Q: The starting design is an antibody Fv against a bacterial PadR family transcriptional regulator, a DNA-binding protein.

Target: MPESSERGALTEAVFYILLSLYTAMHGYAIMQNVKDLSHGRVDLGAGTLYGAINTLLEKNWIRAIEGEEGSRRKEYEITELGKTVIQGELIRLEELIANGKRIAGGESK

Starting design: VH: QVQLQESGPGLVKPSQTLSLTCSFSGFSITTDFNFWGWIRQPSGKGLEWLAHIWDDGTTFYNPSLKSRLTISKDTSKNQVSLKITSVTAADTAVYFCARNDFDSMFIDSWGQGTLVTVSS VL: DIQMTQSTSSLSASVGDRVTITCRASQSIDSDLNWYQQKPGKAVKLLIYWASRLESGVPSRFSGSGSGTDYTLTISSLQQEDFATYFCQQDRNLRFTFGQGTKLEIK

A model of the two together, with the target as the first chain:
Amino acid sequence: MPESSERGALTEAVFYILLSLYTAMHGYAIMQNVKDLSHGRVDLGAGTLYGAINTLLEKNWIRAIEGEEGSRRKEYEITELGKTVIQGELIRLEELIANGKRIAGGESK
Amino acid sequence: QVQLQESGPGLVKPSQTLSLTCSFSGFSITTDFNFWGWIRQPSGKGLEWLAHIWDDGTTFYNPSLKSRLTISKDTSKNQVSLKITSVTAADTAVYFCARNDFDSMFIDSWGQGTLVTVSS
Amino acid sequence: DIQMTQSTSSLSASVGDRVTITCRASQSIDSDLNWYQQKPGKAVKLLIYWASRLESGVPSRFSGSGSGTDYTLTISSLQQEDFATYFCQQDRNLRFTFGQGTKLEIK
Repeated sequence: MPESSERGALTEAVFYILLSLYTAMHGYAIMQNVKDLSHGRVDLGAGTLYGAINTLLEKNWIRAIEGEEGSRRKEYEITELGKTVIQGELIRLEELIANGKRIAGGESK
Repeated sequence: QVQLQESGPGLVKPSQTLSLTCSFSGFSITTDFNFWGWIRQPSGKGLEWLAHIWDDGTTFYNPSLKSRLTISKDTSKNQVSLKITSVTAADTAVYFCARNDFDSMFIDSWGQGTLVTVSS
Repeated sequence: DIQMTQSTSSLSASVGDRVTITCRASQSIDSDLNWYQQKPGKAVKLLIYWASRLESGVPSRFSGSGSGTDYTLTISSLQQEDFATYFCQQDRNLRFTFGQGTKLEIK
């Protein structure tokens, strides 16, 4: 596994874009899924989305694939490298949650 | 039916700023998921993409021309505009505006083109 | 900045001929390639997208092929209405580039 230069946190947008792409989908579907997953906090415009997609393609975290036969829509899906990036982020977030609950006293009680 | 219509000055002197406008109709810029751009073609030569602007205002420019280009849109007029500063004879071309669907990326509508000549 | 090269600027052929027009990218574009037809006085028309997919309403004598850096447009039996200039264009990234065009002249 290559060592990533993206050691820092993912943005919420990138995180949800990558999660959405565990299922191959086209750009409009990604926008809707990110909005749904974030409960409206991440409401991407198309240009912002495709700027992010271009960056993720360059990093090989996602790949472009042909859409279904008869469709004129380009689709994307996460790569194995992208899945590894997500797993690293999940570990980071678990650490943050654990420390937050320990120090801030977890209000769920 | 979607229609794109370019408007430009026809003749521009060297060193001046070239301003182009594309008016479009048959759809709403705020409810359609498209991006719009400009392409030019010098006489007897190939097509050169210049810039595009997206529904959220994000812009992308041809790197070889980026310092001279400004693309903008006016959603209240359903218009997209391009400015090219410091023009030379090399900027003489037919200028097309174009529309892309953001999911398919290819150009699905072209204007008829407007000739701009840069001459002293 | 992905450069697109059409090595042949002009090509002459007769009605009924099989014609191929080539396009080469400066780096792999993973079939993110479109072909357009330009005729004098007519709007530019999309023929082929994703290297090989035929646009609706385009005659079946047109086909596209290729991968990586090398792509072709083929007209299997040239017709009088196919006199035009043909351009390839990459949409691998958001900074689109075109080949310089191949003018097809009918003898």

How does it sit?

A: The structures and binding effects here are computed predictions, not measurements. H: and L: mark the binder's heavy and light chains, target residues have no prefix, and each chain is numbered sequentially.

Heavy-chain loops cover the helical surface around Tyr28, Gly47 and Tyr50, while both chains meet the basic loop of Arg72, Arg73 and Lys74. Each round modifies the reference, the best design so far.

Q: Round 1 changes H:serine 104 to aspartate, H:methionine 105 to tyrosine, L:tyrosine 49 to glutamate and L:tryptophan 50 to asparagine. What happens?

A: H:Met105 touches Tyr50 and the others touch Arg72, with L:Trp50 also covering Glu66, Arg73 and Lys74. Computed binding goes down sharply, and no reliable pose emerges. Added acids may be poor replacements for aromatic packing.

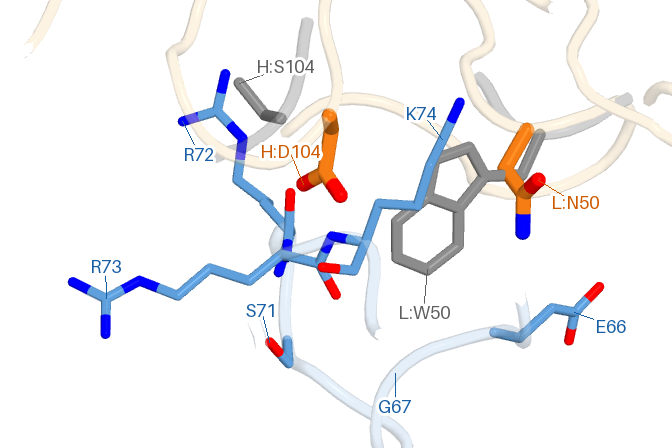
L:tryptophan 50 to asparagine and H:serine 104 to aspartate are overlaid on the earlier pose near Arg72, with old side chains gray, new ones orange and target residues blue. These views use one predicted model apiece and draw its polar contacts as dashes; a bond that most other predictions lack is treated as absent in the text.

Q: What about H:aspartate 103 to tryptophan, L:aspartate 91 to tryptophan and L:leucine 94 to histidine?

A: H:Asp103, in CDR-H3, pairs with Arg73 and hydrogen-bonds to His26, Tyr50 and the Gly27 and Tyr28 backbone. L:Asp91 pairs with Lys74; L:Leu94 touches Tyr50. The variant ranks far lower, its placement uncertain. Tryptophans probably cannot replace that polar network.

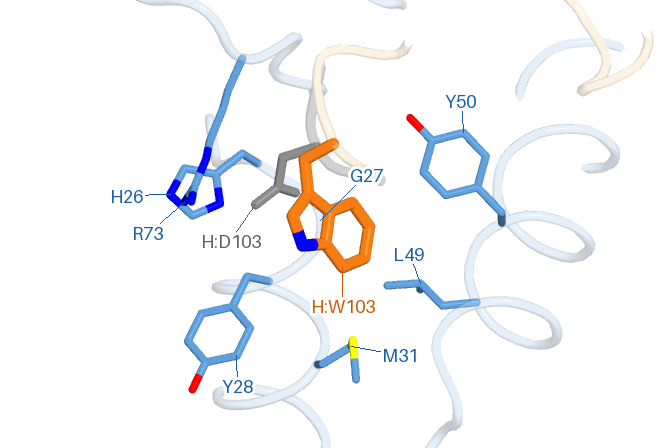
H:aspartate 103 to tryptophan, near His26 and Arg73.

Q: And H:tryptophan 54 to threonine, H:aspartate 103 to tryptophan and L:tyrosine 49 to threonine?

A: Besides H:Asp103's network, this involves H:Trp54 on Ala46, Gly47 and Tyr50, and framework residue L:Tyr49 on Arg72. It is predicted to bind much more weakly. Without a dependable pose, lost hydrogen bonds and aromatic surface are only suspects.

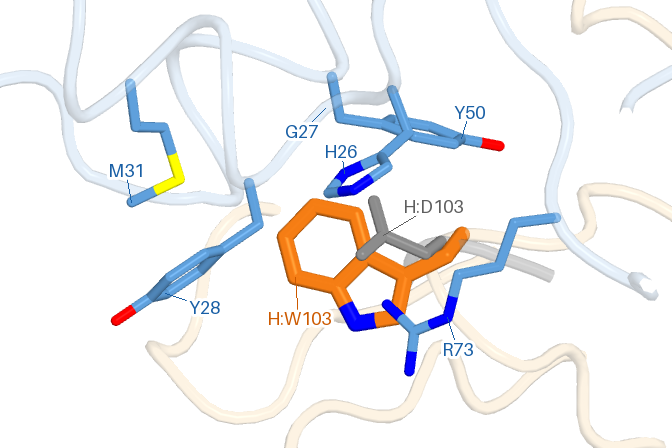
H:aspartate 103 to tryptophan, beside Gly27 and Tyr28.

Q: How about H:phenylalanine 33 to methionine, H:aspartate 56 to serine and H:phenylalanine 106 to proline?

A: H:Phe33 touches Tyr28 and Met31, H:Asp56 hydrogen-bonds to Gly47 and Thr48, and H:Phe106 meets Arg72. This ranks far lower, with no trustworthy structure. Aspartate suits the exposed backbone at a helix's start, and serine may serve less well.

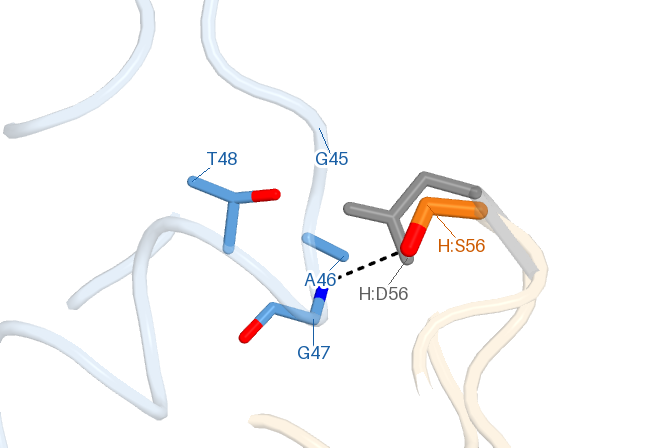
H:aspartate 56 to serine, by Gly47 and Thr48.

Q: Round 5 takes H:aspartate 56 to tryptophan, H:phenylalanine 102 to tyrosine and L:tryptophan 50 to tyrosine. The result?

A: H:Phe102 lies among Gly27, Tyr28, Met31, Ala46 and Tyr50; the others hold the helix start and basic loop. Computed binding goes down steeply, leaving the pose unresolved. Tryptophan may crowd the helix start.

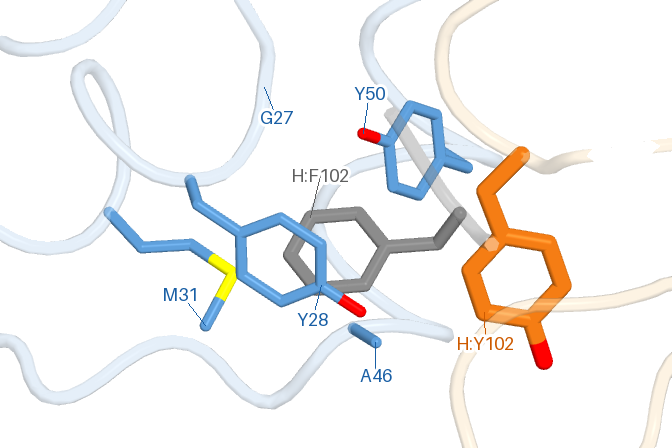
H:phenylalanine 102 to tyrosine, near Met31 and Tyr50.

Q: What of H:tryptophan 54 to valine, H:phenylalanine 102 to valine and L:arginine 53 to tyrosine?

A: Both aromatics contact Ala46 and Tyr50, and L:Arg53 pairs with Glu66. The variant is predicted to bind far worse and cannot be placed reliably. Valines are plausibly too short to cover this surface.

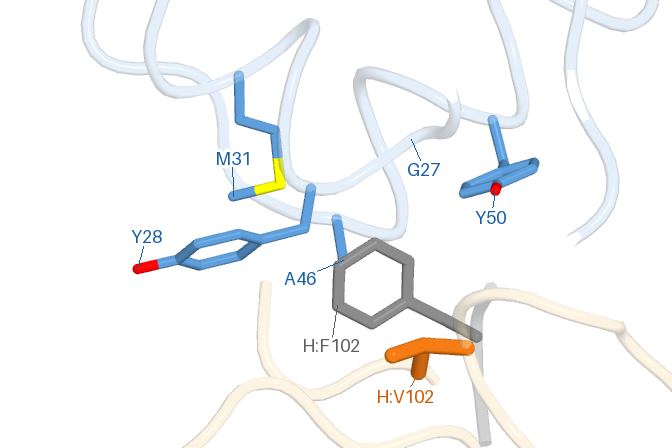
H:phenylalanine 102 to valine, overlaid on the earlier pose near Ala46 and Tyr50.

Q: And H:phenylalanine 102 to leucine, L:tryptophan 50 to aspartate and L:leucine 94 to phenylalanine?

A: H:Phe102 and L:Leu94 share Tyr50, while L:Trp50 lines the basic loop. The design ranks much lower. Its geometry is uncertain, though removing aromatics from both patches could be responsible.

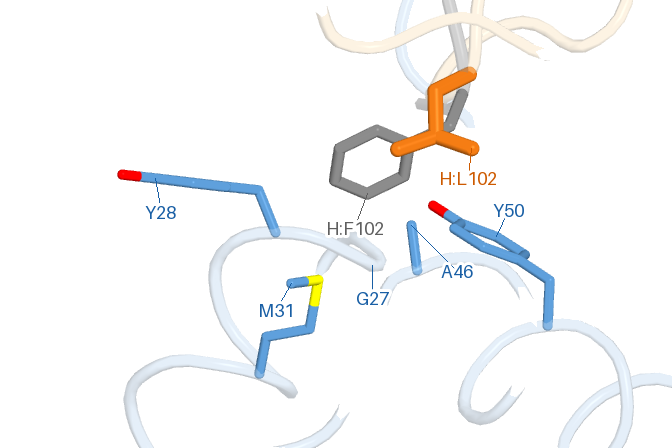
H:phenylalanine 102 to leucine, beside Tyr28 and Met31.

Q: What follows from H:tryptophan 54 to phenylalanine, H:aspartate 101 to glutamate and H:phenylalanine 102 to tyrosine?

A: The rings rest on Ala46 and Tyr50; H:Asp101 has no stable contact. This is predicted to bind more tightly and becomes the reference. H:Phe54 keeps the same partners, H:Tyr102 loses Gly27 and Tyr28, and H:Glu101 holds nothing steadily. These contacts don't explain the gain.

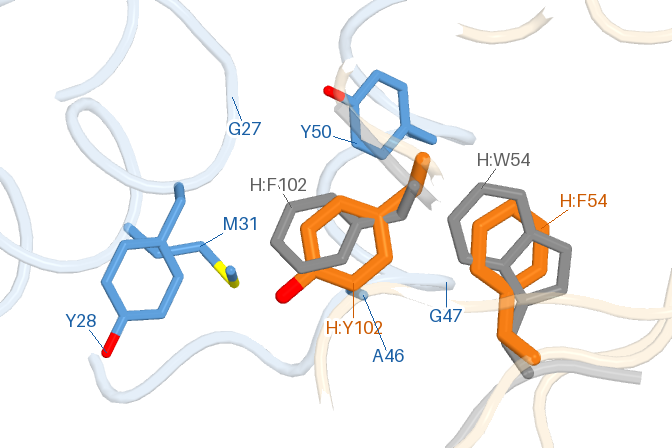
H:phenylalanine 102 to tyrosine and H:tryptophan 54 to phenylalanine, around Ala46 and Tyr50.

Q: Round 9 brings H:aspartate 55 to phenylalanine, H:aspartate 103 to asparagine, H:methionine 105 to glutamate and L:leucine 94 to tyrosine. How does it fare?

A: H:Asp55 grazes Ala46, H:Asp103 holds its network, and the other two touch Tyr50. Computed binding goes down. H:Glu105 gains a salt bridge to Lys74, but H:Asn103 lacks the one to Arg73 and H:Tyr102 leaves Tyr50, possibly an unfavorable trade.

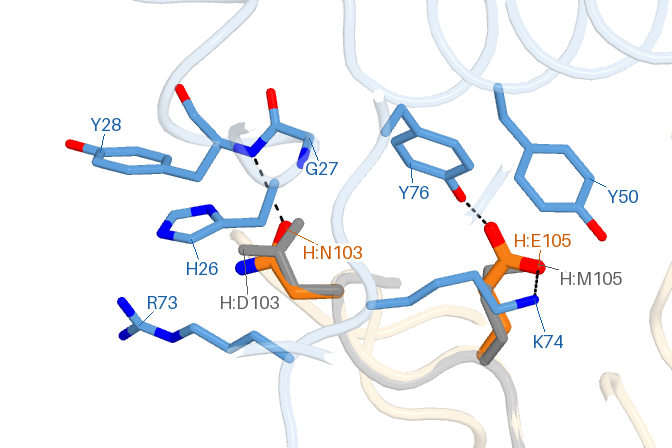
H:aspartate 103 to asparagine and H:methionine 105 to glutamate, near Arg73 and Lys74.

Q: What about H:threonine 58 to glycine, H:serine 104 to lysine and L:leucine 94 to glutamine?

A: H:Thr58 contacts Gly47, H:Ser104 brushes Arg72 and Lys74, and L:Leu94 meets Tyr50 and Asn54. This ranks far lower. H:Lys104 sits beside Arg72, suggesting charge repulsion, and H:Asp56 loses its bonds to the target backbone.

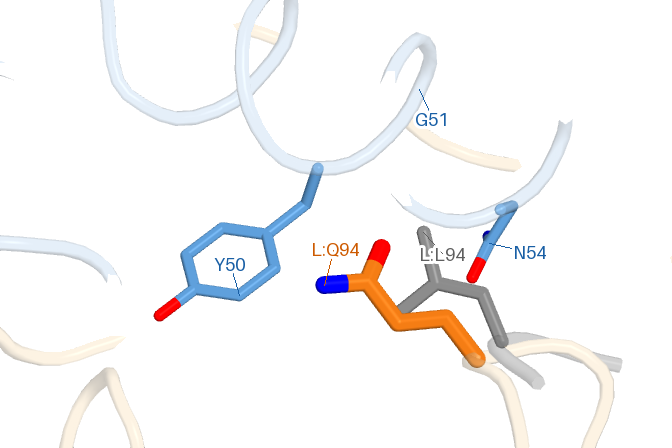
L:leucine 94 to glutamine, by Tyr50 and Asn54.

Q: And H:phenylalanine 33 to histidine, L:tyrosine 49 to tryptophan and L:arginine 95 to histidine?

A: They contact Tyr28, Arg72 and Glu58, respectively. Computed binding is about unchanged, so the reference stays. The first two contacts persist, while the Glu58 salt bridge disappears, suggesting it is dispensable.

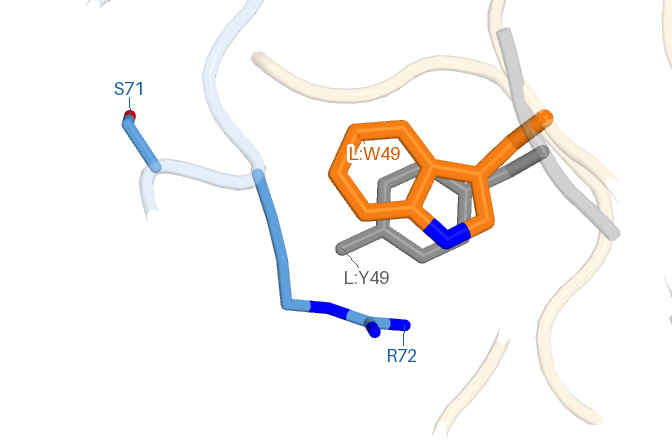
L:tyrosine 49 to tryptophan, beside Ser71 and Arg72.

Q: How do H:threonine 30 to serine, H:phenylalanine 33 to glutamate and L:leucine 94 to glycine fare?

A: H:Thr30 has no steady partner, H:Phe33 touches Tyr28, and L:Leu94 lies against Tyr50 and Asn54. The variant ranks higher and is carried forward. Neither new heavy-chain residue makes lasting contact. The L:Gly94 backbone hydrogen-bonds to Tyr50, which trades contacts with H:Tyr102 and H:Asp103 for H:Phe35 and H:Phe60. Glycine may make room for this rearrangement.

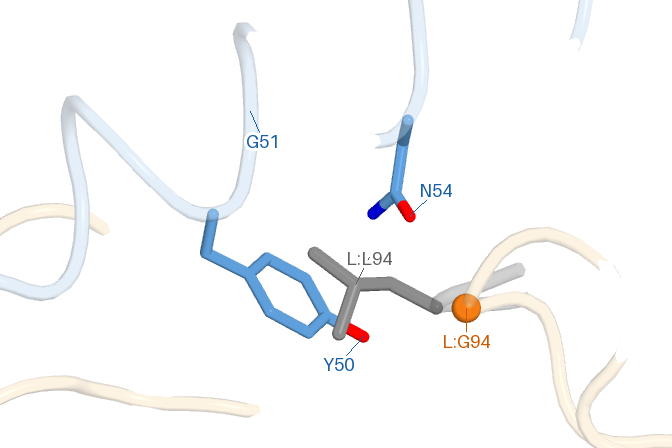
L:leucine 94 to glycine, near Tyr50 and Asn54.

Q: Round 13 combines H:aspartate 56 to asparagine, H:phenylalanine 60 to tyrosine, H:aspartate 103 to phenylalanine and L:arginine 92 to lysine. What happens?

A: The aspartates grip the target backbone, H:Phe60 covers Gly47, Tyr50 and Gly51, and L:Arg92 skims Leu57. It is predicted to bind far more weakly, with no convincing pose. Replacing both aspartates is a likely cause.

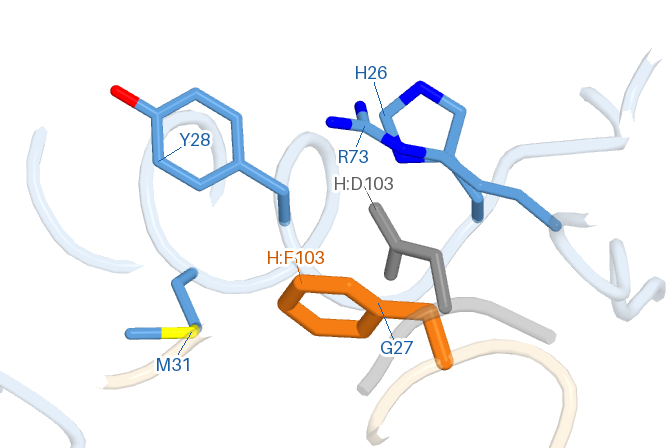
H:aspartate 103 to phenylalanine, by His26 and Tyr28.

Q: What about H:phenylalanine 60 to tyrosine, H:methionine 105 to valine, L:aspartate 91 to tryptophan and L:glycine 94 to valine?

A: L:Asp91 pairs with Lys74; the rest contact Tyr50. Computed binding goes down a long way. H:Tyr60 swaps packing for hydrogen bonds, L:Trp91 merely rests against Lys74, and a salt bridge between H:Glu101 and Arg72 disappears. Poorer charge pairing may contribute.

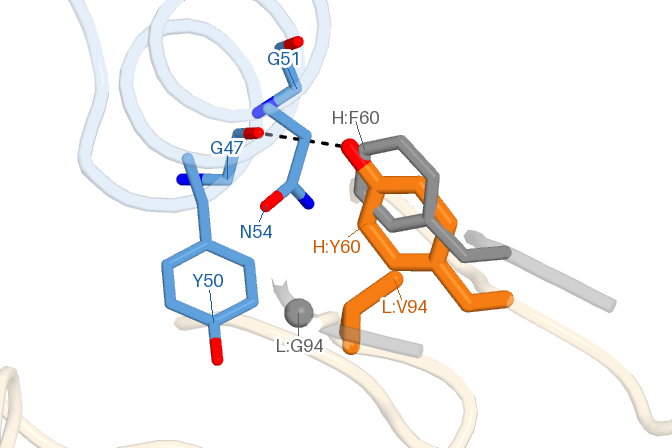
H:phenylalanine 60 to tyrosine and L:glycine 94 to valine, around Tyr50 and Gly51.

Q: And H:phenylalanine 60 to valine, L:arginine 92 to tryptophan and L:glycine 94 to serine?

A: H:Phe60 and L:Gly94 engage Tyr50, while L:Arg92 hardly reaches Leu57. This ranks lower. L:Trp92 meets Leu57 and Glu58, and L:Ser94 bonds to Asn54, but neither H:Val60 nor H:Phe35 holds Tyr50, which probably matters more.

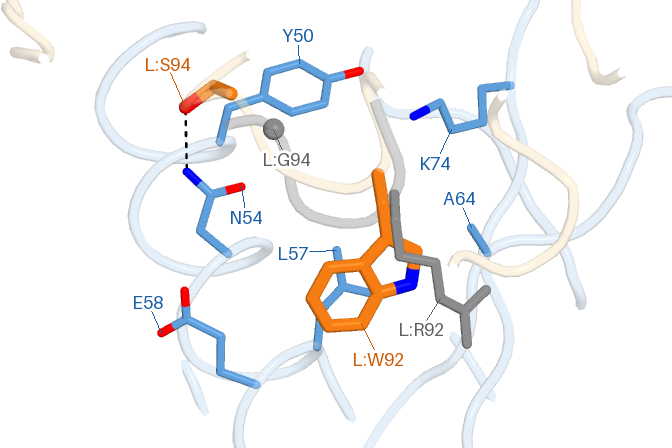
L:arginine 92 to tryptophan and L:glycine 94 to serine, near Asn54 and Leu57.

Q: What comes of H:threonine 58 to valine, H:serine 104 to glycine, H:methionine 105 to glutamine and L:asparagine 93 to leucine?

A: The first three touch Gly47, Arg72 and Tyr50, respectively; L:Asn93 grazes Asn54, Leu57 and Glu58. Predicted to bind better, this becomes the reference. H:Val58 keeps Gly47, H:Gly104 bonds backbone to backbone with Arg72, H:Gln105 adds a hydrogen bond to Tyr76, and L:Leu93 settles against Leu57 and Glu58. The added contacts may all help; no substitution is isolated.

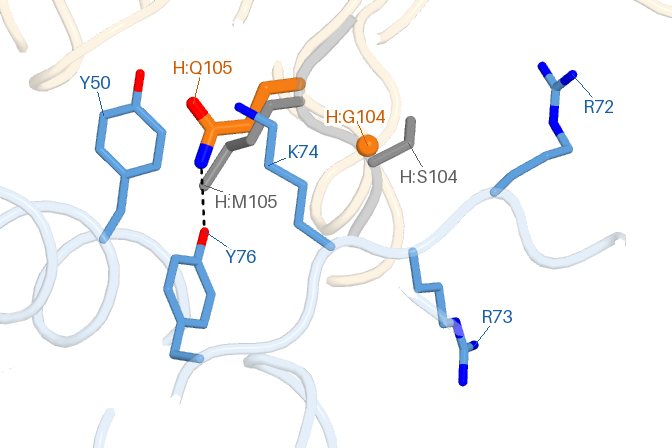
H:methionine 105 to glutamine and H:serine 104 to glycine, beside Arg72 and Tyr76.

Q: How about H:phenylalanine 35 to methionine, H:phenylalanine 106 to glutamine and L:glycine 94 to asparagine?

A: H:Phe35 and L:Gly94 contact Tyr50, and H:Phe106 touches Arg72. Computed binding goes down. H:Gln106 and L:Asn94 hydrogen-bond to Arg72 and Asn54, apparently too little to offset lost Tyr50 packing and H:Glu101's lost salt bridge.

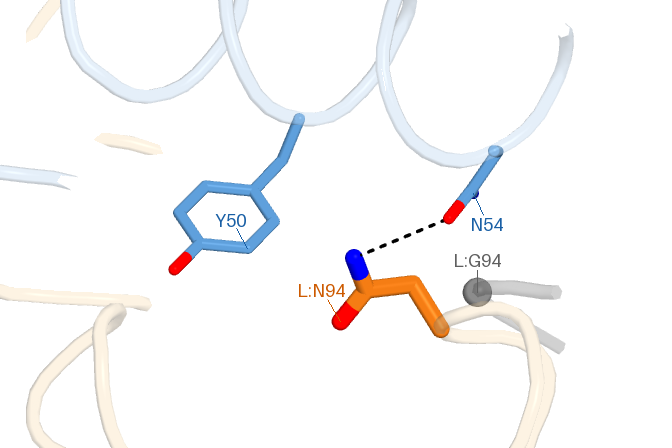
L:glycine 94 to asparagine, by Tyr50 and Asn54.

Q: And H:aspartate 32 to lysine, H:phenylalanine 54 to glycine and H:phenylalanine 106 to threonine?

A: H:Asp32 touches Tyr28, H:Phe54 covers Ala46, Gly47 and Tyr50, and H:Phe106 meets Arg72. The variant ranks far lower. H:Lys32 pairs with Asp43, but H:Gly54 and H:Thr106 scarcely reach the target, so the missing rings probably dominate.

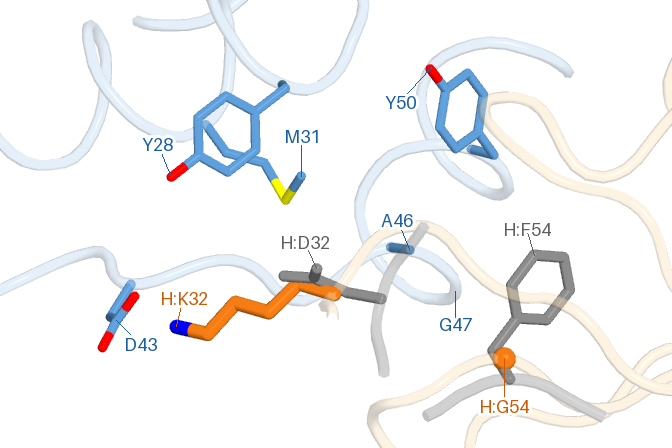
H:aspartate 32 to lysine and H:phenylalanine 54 to glycine, near Asp43 and Gly47.

Q: Which design is best overall?

A: The one carrying the substitutions from rounds 8, 12 and 16, predicted to bind far better than the start, with a confidently modelled interface.

Final design: VH: QVQLQESGPGLVKPSQTLSLTCSFSGFSISTDENFWGWIRQPSGKGLEWLAHIFDDGVTFYNPSLKSRLTISKDTSKNQVSLKITSVTAADTAVYFCARNEYDGQFIDSWGQGTLVTVSS VL: DIQMTQSTSSLSASVGDRVTITCRASQSIDSDLNWYQQKPGKAVKLLIYWASRLESGVPSRFSGSGSGTDYTLTISSLQQEDFATYFCQQDRLGRFTFGQGTKLEIK

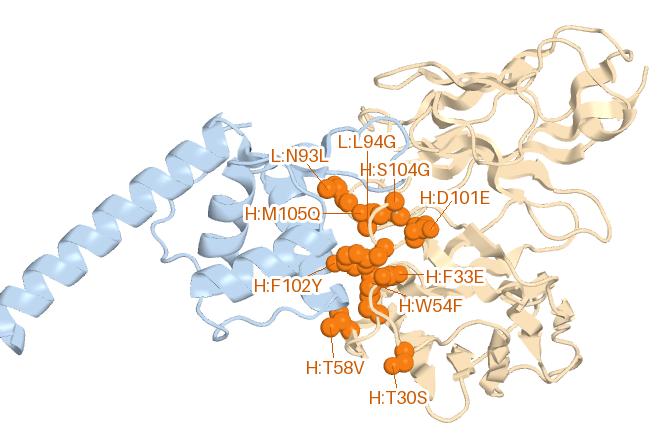
The final complex, with the target pale blue, the binder pale orange and changed side chains as orange spheres.

Q: What does this target want from a binder?

A: The predictions favor aspartates at H:56 and H:103 to hydrogen-bond with the target backbone, and aromatics at H:35, H:54, H:60 and H:102 around Tyr50, with glycine nearby at L:94. At the basic loop they favor acids (H:Glu101, L:Asp32, L:Glu55, L:Asp91) alongside rings (H:Phe106, L:Tyr49, L:Trp50). Small H:Gly104, polar H:Gln105 and hydrophobic L:Leu93 extend the interface.

They disfavor stripping those rings, replacing the anchoring aspartates with bulky residues, and putting positive charge beside Arg72. Because substitutions come in groups, each single-position preference remains an inference.